# A nanobody against an NlpC/P60 domain

The target was an NlpC/P60 domain-containing protein from Pseudomonadota.

Target sequence: MSHWAAAYIGLPWATDGEGPDSFHCWALVRHVQRERFGRDLPAVPNPDALLAIARGFRDHQERQRWDLVDHPVEGDGVLMRQARYPVHAGVWIAVDGGRVLHVVRDKGVVAQSLSSLAVHGWRIEGFYRFIGDRP

Starting nanobody, numbered sequentially along the chain: DVQLQASGGGSVQAGGSLRLSCVASQNISSFSFMGWYRQVPGSQRERVALINRYGTEYAGSVEGRFTISRDNAKNSIYLQMNNLKPEDSAVYYCRAYDGRSYWGQGTQVTVSS

Co-folded model of the target and the binder:
Amino acid sequence: MSHWAAAYIGLPWATDGEGPDSFHCWALVRHVQRERFGRDLPAVPNPDALLAIARGFRDHQERQRWDLVDHPVEGDGVLMRQARYPVHAGVWIAVDGGRVLHVVRDKGVVAQSLSSLAVHGWRIEGFYRFIGDRP
Amino acid sequence: DVQLQASGGGSVQAGGSLRLSCVASQNISSFSFMGWYRQVPGSQRERVALINRYGTEYAGSVEGRFTISRDNAKNSIYLQMNNLKPEDSAVYYCRAYDGRSYWGQGTQVTVSS
Repeated sequence: MSHWAAAYIGLPWATDGEGPDSFHCWALVRHVQRERFGRDLPAVPNPDALLAIARGFRDHQERQRWDLVDHPVEGDGVLMRQARYPVHAGVWIAVDGGRVLHVVRDKGVVAQSLSSLAVHGWRIEGFYRFIGDRP
Repeated sequence: DVQLQASGGGSVQAGGSLRLSCVASQNISSFSFMGWYRQVPGSQRERVALINRYGTEYAGSVEGRFTISRDNAKNSIYLQMNNLKPEDSAVYYCRAYDGRSYWGQGTQVTVSS
């Protein structure tokens, strides 16, 4: 069974990874959104910048391009956190009833179910649907 | 387990206001998001408003008239409903999500013309 996400599985984490061969967390999201969904997202060069954006997300211009939703569909952004990752992002994919595509330091790019995420200490902060710039 | 108690429904004339409350049995900061939903008999339950740590989202039919808010100290969310219309009549439910969904009992809102 092939899904387009299979091409990313196992690619390594790198602090300066911007694709196509390695990624940090936002870089993977940005790459996938561009390549699969035609969405051009701003660069976020490191995890501390992502935390600052997440904290300002309520009033940030990028927030206006996404709706908070209560049920994810393929291509939705997933904001989440864990003890080692106070802010982290992935992409929802329609594989086996739904998985989150994201990159972690020790494993590289993985696709995890919500139950697997929970067992590994991940907490979902929200699901976000891209709507683009408001007309 | 998680329990949600919704209250504040009632009857009001069109143009009026109501405020719904939902009290959780645990710290609401532990949920990914909370929200209000409504259902008219014979229809599917529809989302009215969502809230998480970073913001809110509203159904188009209520935007500008309804405001969801959160009080962590009281383990509560609220729905301020202004300029009510007969089409807002429904049973309103609160929901919390942490990977599992928890639903409150409904509270009836009836708006008469």

All structures and binding effects here are computed estimates that experiments would have to confirm.

## The binder's CDR2 and CDR3 loops

The predicted outcome of changing the binder's arginine 53 to proline, in CDR2, was a loss of binding. Arg53 had lain against the target's Glu125 and formed a salt bridge with it, though close to the like-charged target Arg81. The variant could not be placed on the target with confidence. Proline removes the charge and restricts the backbone, which may have distorted the loop. The starting design remained the template.

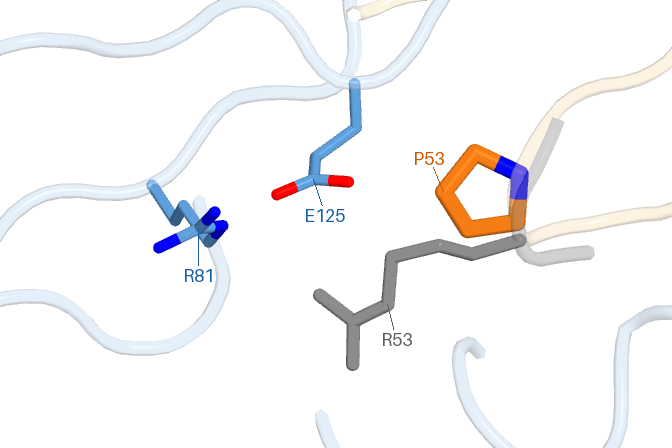
Arginine 53 to proline, laid onto the template's pose near target Arg81 and Glu125, with the old side chain gray, the new one orange and target residues blue. In every panel, a dashed line is a polar contact in that particular model; only those that persist from model to model count as bonds in the text.

The next variant carried glutamate 57 to methionine in CDR2 and arginine 95 to alanine in CDR3. Computationally, it bound less well than the template. Glu57 had paired with the target's Arg63 while resting on its Asp67 and Leu68, and Arg95 had paired with its Asp70. Both salt bridges were given up at once and no reliable pose emerged, so their effects could not be separated.

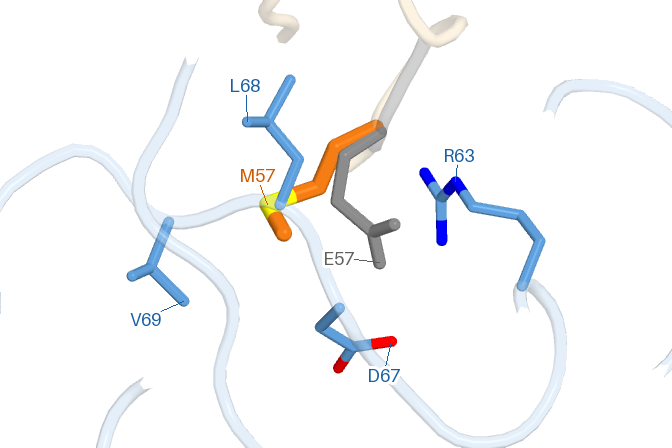
Glutamate 57 to methionine, overlaid on the template's pose beside target Arg63, Asp67, Leu68 and Val69.

Changing asparagine 52 to tyrosine, also in CDR2, weakened predicted binding. Asn52 had made hydrogen bonds to the target's Tyr128 and to the backbone of its Glu125. The variant's position was uncertain, but a long, rigid ring probably could not reproduce the bonds of a compact amide.

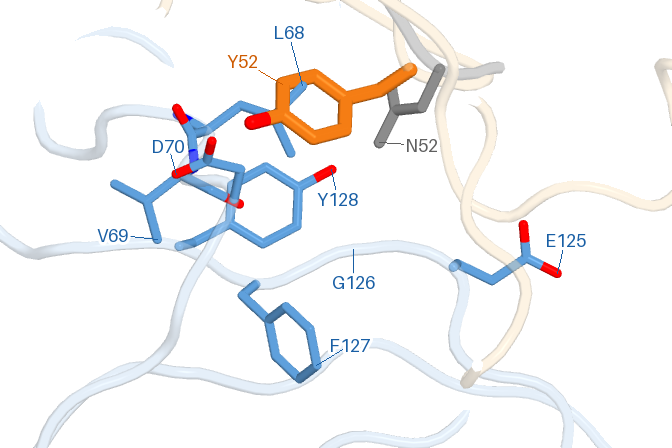
Asparagine 52 to tyrosine, overlaid on the template's pose among target residues 68 to 70 and 125 to 128.

Arginine 95 to glycine with tyrosine 97 to aspartate yielded a binder predicted to grip the target less firmly. These CDR3 residues had supplied the salt bridge to target Asp70 and an aromatic contact with target Phe127. No dependable pose was found. Losing the bridge, offering a carboxylate to a hydrophobic ring, or both could have been responsible.

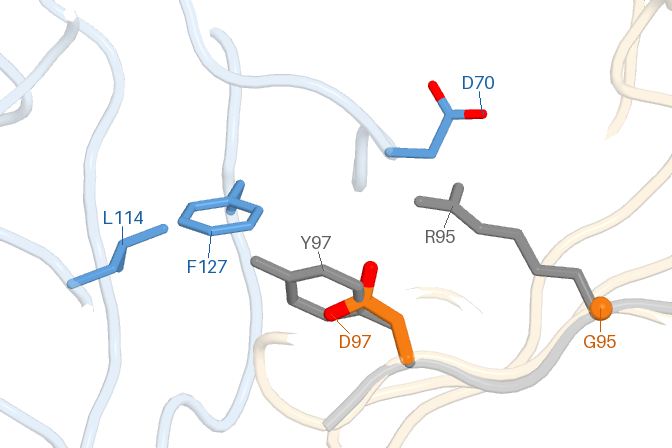
Arginine 95 to glycine and tyrosine 97 to aspartate, overlaid on the template's pose near target Asp70, Leu114 and Phe127.

With arginine 53 to threonine and glutamate 57 to alanine, the binder ended up with far better predicted binding. Thr53 only grazed the target's Glu125. Ala57 kept the contact with target Leu68, giving up the salt bridge to Arg63 but also ending a close approach to the negative Asp67. In CDR1, the binder's Phe31 gained a backbone hydrogen bond to target Arg123.

A gain despite two lost salt bridges suggested that those bridges had come at a price, since each charged side chain also sat near a like charge. Neither replacement was tested alone, and both went into the new template.

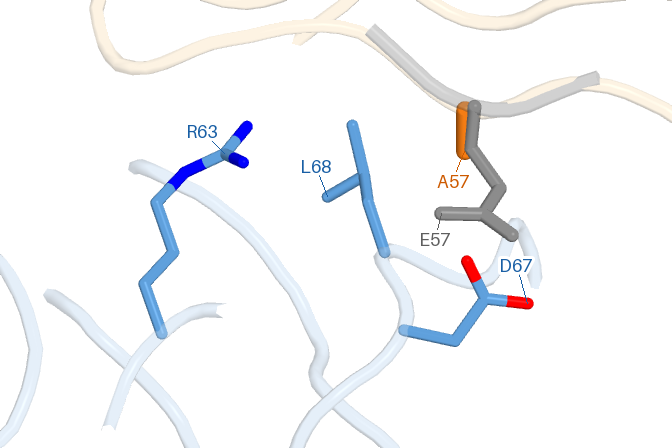
Glutamate 57 to alanine, beside target Arg63, Asp67 and Leu68.

The computed outcome of tyrosine 97 to tryptophan was a gain in binding. Tyr97 had rested on the target's Phe127 alone, whereas Trp97 also reached Leu114 and Ile124. The larger ring system probably covered more of this hydrophobic patch, shielding it from water. This variant became the template.

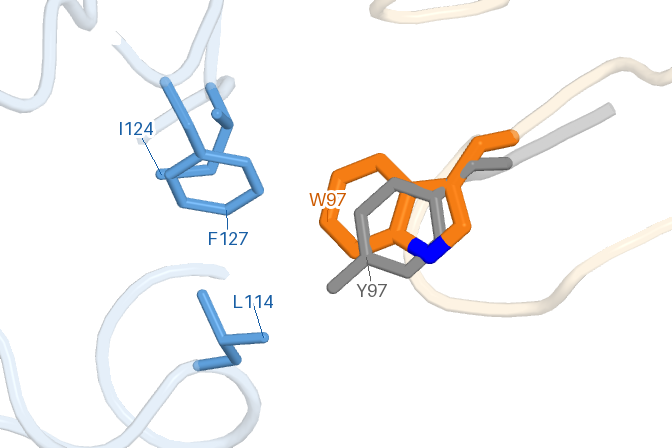
Tyrosine 97 to tryptophan, with target Leu114, Ile124 and Phe127.

## CDR1 and the middle of CDR2

The binder carrying serine 30 to glutamine, in CDR1, bound comparably to the template in the calculations. Serine had only brushed the target's Arg123 in this template, and the longer glutamine did no more. Ser30 stayed.

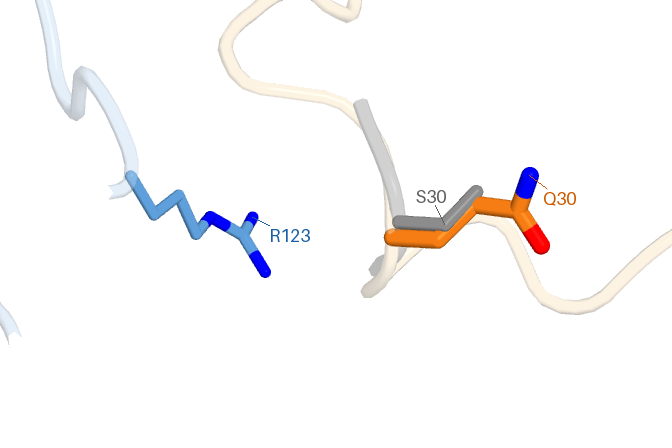
Serine 30 to glutamine, next to target Arg123.

Three replacements came together next: phenylalanine 31 to tryptophan, threonine 53 to arginine and tyrosine 54 to leucine. They strengthened predicted binding. Arg53 turned what had become a hydrogen bond between Thr53 and target Glu125 back into a salt bridge, again close to target Arg81. The other two positions lost contact. Trp31 lacked the backbone hydrogen bond that Phe31 had made to target Arg123. Tyr54 had spread over the target's Leu51, Ala54, Arg55, Leu79 and Glu125, while Leu54 only skimmed Leu79, Glu125 and Tyr128.

The restored bridge may have helped, but the contacts did not fully explain the gain. All three replacements were carried forward. Because arginine was now back at 53, Ala57 looked the likelier source of the earlier large improvement.

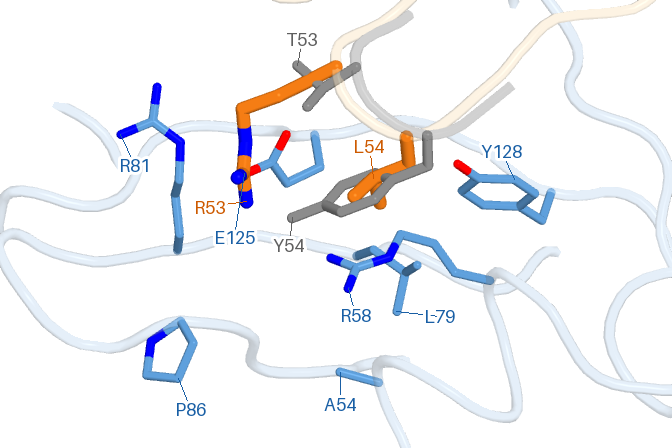
Tyrosine 54 to leucine and threonine 53 to arginine, with target residues including Leu79, Arg81, Glu125 and Tyr128.

Leucine 54 to aspartate yielded a binder predicted to hold the target much less firmly. Aspartate made only faint contact with the target's Arg58 and Tyr128, and the whole pose shifted. Two framework interactions disappeared: the binder's Tyr37 no longer packed against target Asp70, and its Arg47 lost a hydrogen bond to the backbone of target Leu68. A negative charge probably suited neither the hydrophobic Leu79 nor the acidic Glu125 that leucine had faced. Even a lightly engaged position could thus unsettle distant contacts.

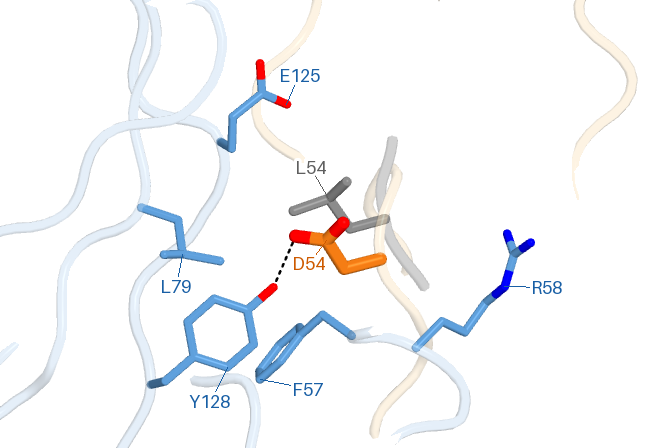
Leucine 54 to aspartate, with target Phe57, Arg58, Leu79, Glu125 and Tyr128.

As for serine 32 to isoleucine, arginine 53 to lysine and leucine 54 to glutamine, the binder ended up far worse in predicted binding. Ser32 had nestled against the target's Ile124 and hydrogen-bonded to its backbone, which an isoleucine side chain cannot do. Lysine kept the charge at 53 without arginine's broad hydrogen-bonding group, and glutamine put a polar group near target Leu79. With no trustworthy pose, the cause stayed open.

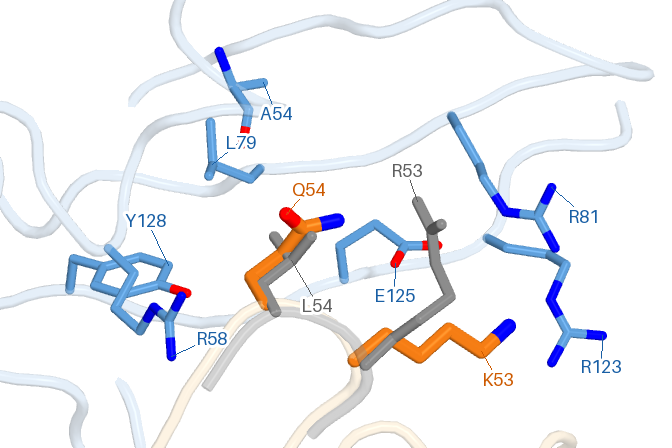
Leucine 54 to glutamine and arginine 53 to lysine, with target residues including Leu79, Arg81 and Glu125.

## Around the target's Asp70, Phe127 and Leu68

The predicted outcome of arginine 95 to glycine, this time alone, was a large loss of binding. The salt bridge to target Asp70 vanished, and glycine made no lasting contact. A new backbone hydrogen bond from the binder's Thr56 to target Arg63 did not compensate. This pointed to the bridge as an anchor, although glycine may also have loosened CDR3. It could also account for the two earlier losses that involved Arg95.

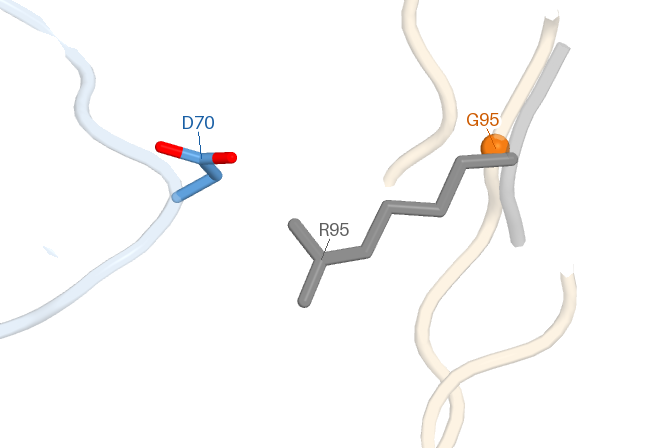
Arginine 95 to glycine, opposite target Asp70.

Computationally, the binder carrying alanine 57 to leucine and tryptophan 97 to tyrosine fell far below the template, and its placement was uncertain. Returning to tyrosine undid a replacement that had helped on its own, presumably uncovering target Leu114 and Ile124. Leucine may also have been too bulky where alanine had fitted against target Leu68.

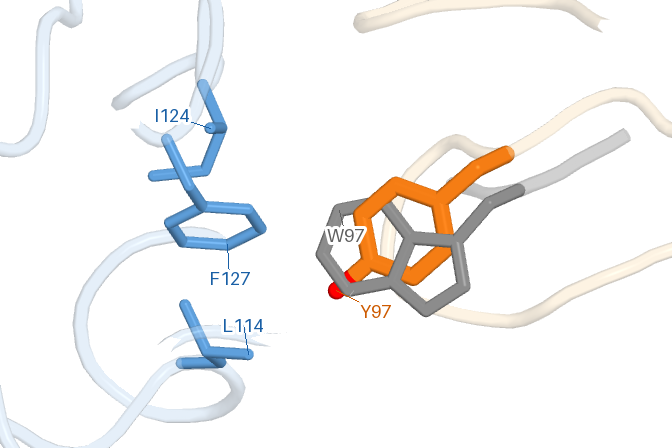
Tryptophan 97 to tyrosine, with target Leu114, Ile124 and Phe127.

Changing asparagine 52 to arginine, leucine 54 to serine and threonine 56 to asparagine greatly weakened predicted binding, leaving no credible pose. Of these CDR2 residues, Asn52 had the most to lose, since it lay against target Leu68 and bonded to both Tyr128 and the Glu125 backbone. Leu54 was lightly engaged, and Thr56 only grazed target Arg63 and Leu68. Arginine may have been too large at 52, as tyrosine had seemed to be, but it was not tested separately.

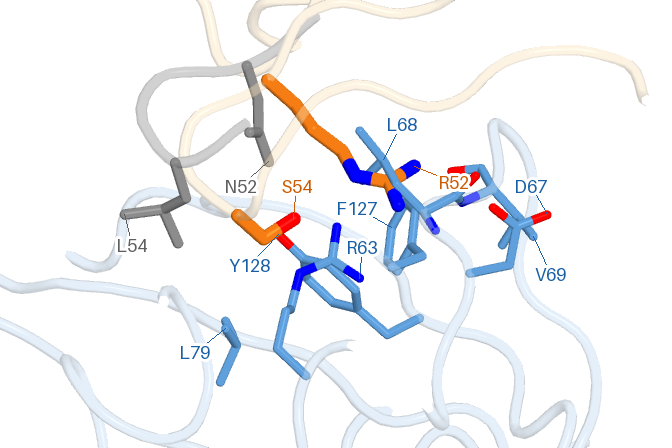
Asparagine 52 to arginine and leucine 54 to serine, overlaid on the template's pose near target residues including Leu68, Leu79 and Tyr128.

Tryptophan 31 to leucine with tryptophan 97 to glutamine yielded a binder with a much weaker computed grip and no settled position. Trp31 had scarcely met the target's Arg123, while Trp97 had covered its Leu114, Ile124 and Phe127. A flexible, polar glutamine on that hydrophobic patch was the more likely cause.

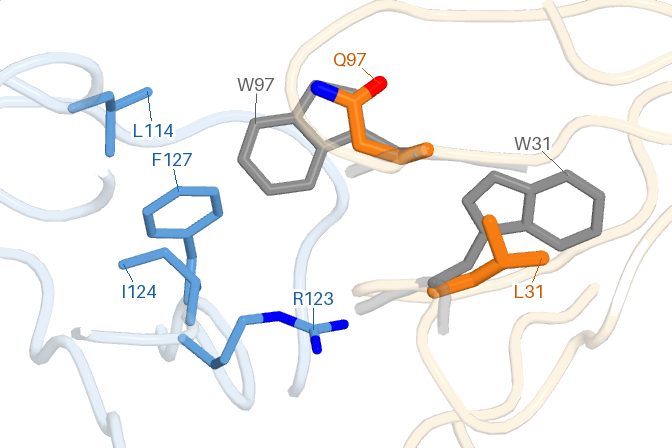
Tryptophan 97 to glutamine and tryptophan 31 to leucine, overlaid on the template's pose near target Leu114, Arg123, Ile124 and Phe127.

## Near the target's Arg123 and Glu125

With serine 30 to valine, the binder was predicted to bind about as well as before. In this template Ser30 made a backbone hydrogen bond to the target's Arg123, and Val30 kept it. A contact made through the main chain would explain why the side chain mattered so little. The template was unchanged.

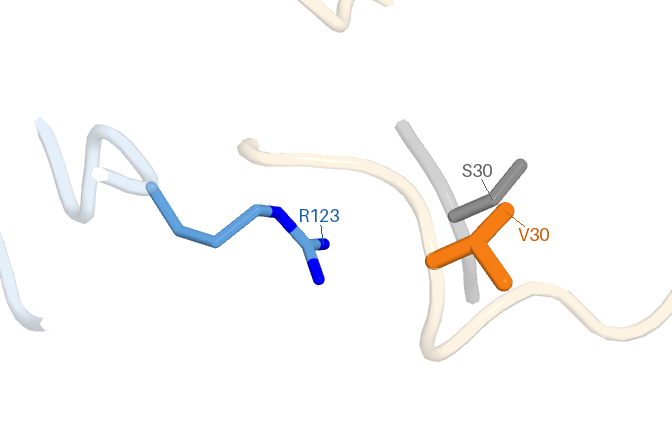
Serine 30 to valine, next to target Arg123.

The computed outcome of arginine 53 to isoleucine with threonine 56 to alanine was a large loss of binding, without a reliable pose. Isoleucine could offer target Glu125 neither arginine's salt bridge nor the hydrogen bond that threonine had once made there. That seemed the likelier problem, although the lightly engaged Thr56 might have helped shape the loop.

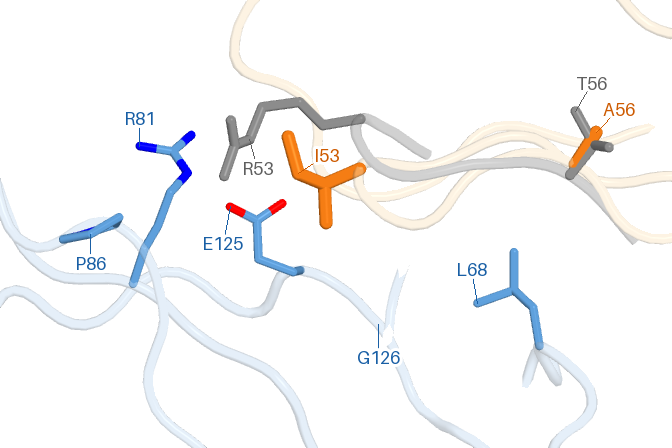
Arginine 53 to isoleucine and threonine 56 to alanine, overlaid on the template's pose near target residues including Leu68, Arg81 and Glu125.

Another variant combined leucine 54 to glutamate, arginine 95 to isoleucine and tryptophan 97 to aspartate. It was modelled as binding far worse than the template and could not be confidently positioned. It put an acid near target Glu125, removed the partner of target Asp70 and placed a charge where tryptophan had covered hydrophobic residues. Each resembled a change in an earlier loss, and any could have contributed.

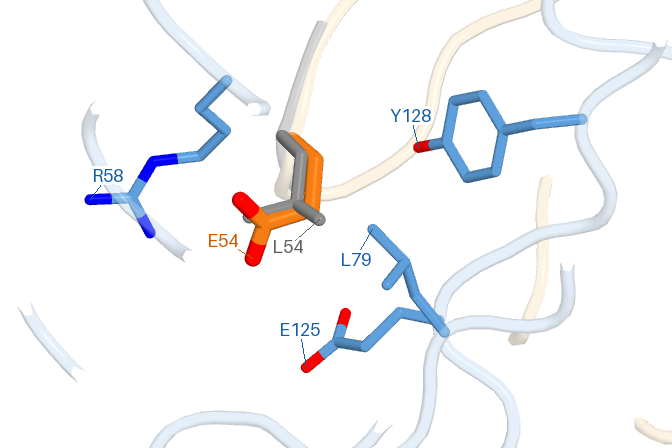
Leucine 54 to glutamate, overlaid on the template's pose near target Arg58, Leu79, Glu125 and Tyr128.

Changing asparagine 52 to serine, leucine 54 to phenylalanine and alanine 57 to serine weakened predicted binding, even though it added contacts. Phe54 packed against the target's Ala54, Phe57, Leu79 and Glu125, and made a backbone hydrogen bond to its Arg63. Ser57 stayed against target Leu68 and bonded to its backbone. However, the binder's Arg47 lost its own bond to that backbone, and Ser52 kept the contacts with target Leu68 and Tyr128 but not the bond to the Glu125 backbone. The lost bonds may have outweighed the new contacts, though no single replacement could be blamed.

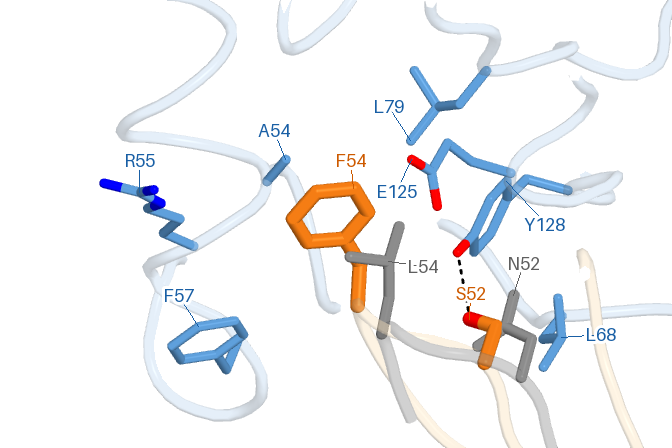
Leucine 54 to phenylalanine and asparagine 52 to serine, with target residues including Phe57, Leu68, Leu79, Glu125 and Tyr128.

## The whole interface

The best design was the template that emerged when Trp31, Arg53 and Leu54 came in together. It differed from the start by phenylalanine 31 to tryptophan, tyrosine 54 to leucine, glutamate 57 to alanine and tyrosine 97 to tryptophan. It was predicted to bind far better than the starting nanobody, with a confidently modelled interface.

Its sequence: DVQLQASGGGSVQAGGSLRLSCVASQNISSWSFMGWYRQVPGSQRERVALINRLGTAYAGSVEGRFTISRDNAKNSIYLQMNNLKPEDSAVYYCRAWDGRSYWGQGTQVTVSS

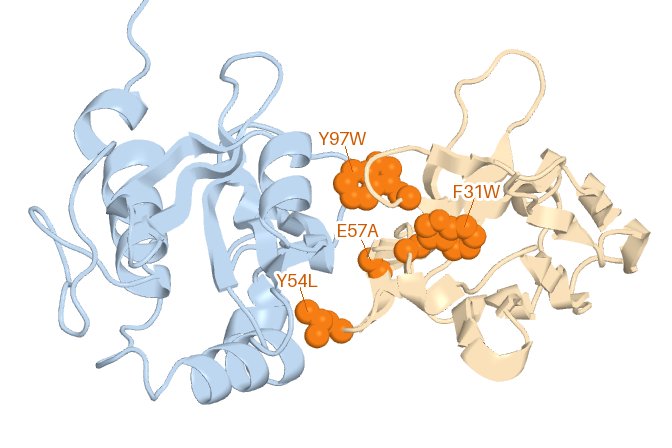
The final complex, with the target pale blue, the binder pale orange and side chains that differ from the start as orange spheres.

The predictions favored two CDR3 anchors, each supported by a single replacement: arginine at 95 to pair with target Asp70, and tryptophan at 97 to cover target Leu114, Ile124 and Phe127. In CDR2 they favored asparagine at 52, bonding to target Tyr128 and the Glu125 backbone. With less direct evidence, they also favored arginine or threonine at 53 for target Glu125, an uncharged residue such as leucine at 54, and a small alanine at 57 against target Leu68.

The binder's Phe33, Tyr37, Arg47 and Leu50 supported the interface around target residues 68 to 70, but were never varied. Ser32 bonded to the backbone of target Ile124 and was never changed alone, while position 30 accepted serine, glutamine or valine.

The predictions argued against removing Arg95, shrinking Trp97, or placing a bulky residue at 52, proline at 53 or an acid at 54. An acid at 57, beside target Asp67, was probably also a liability. Extra contacts at 54 did not reliably mean better predicted binding, and the favored design kept that position lightly engaged and the hydrogen bonds to the target's backbone at Leu68, Ile124 and Glu125 intact.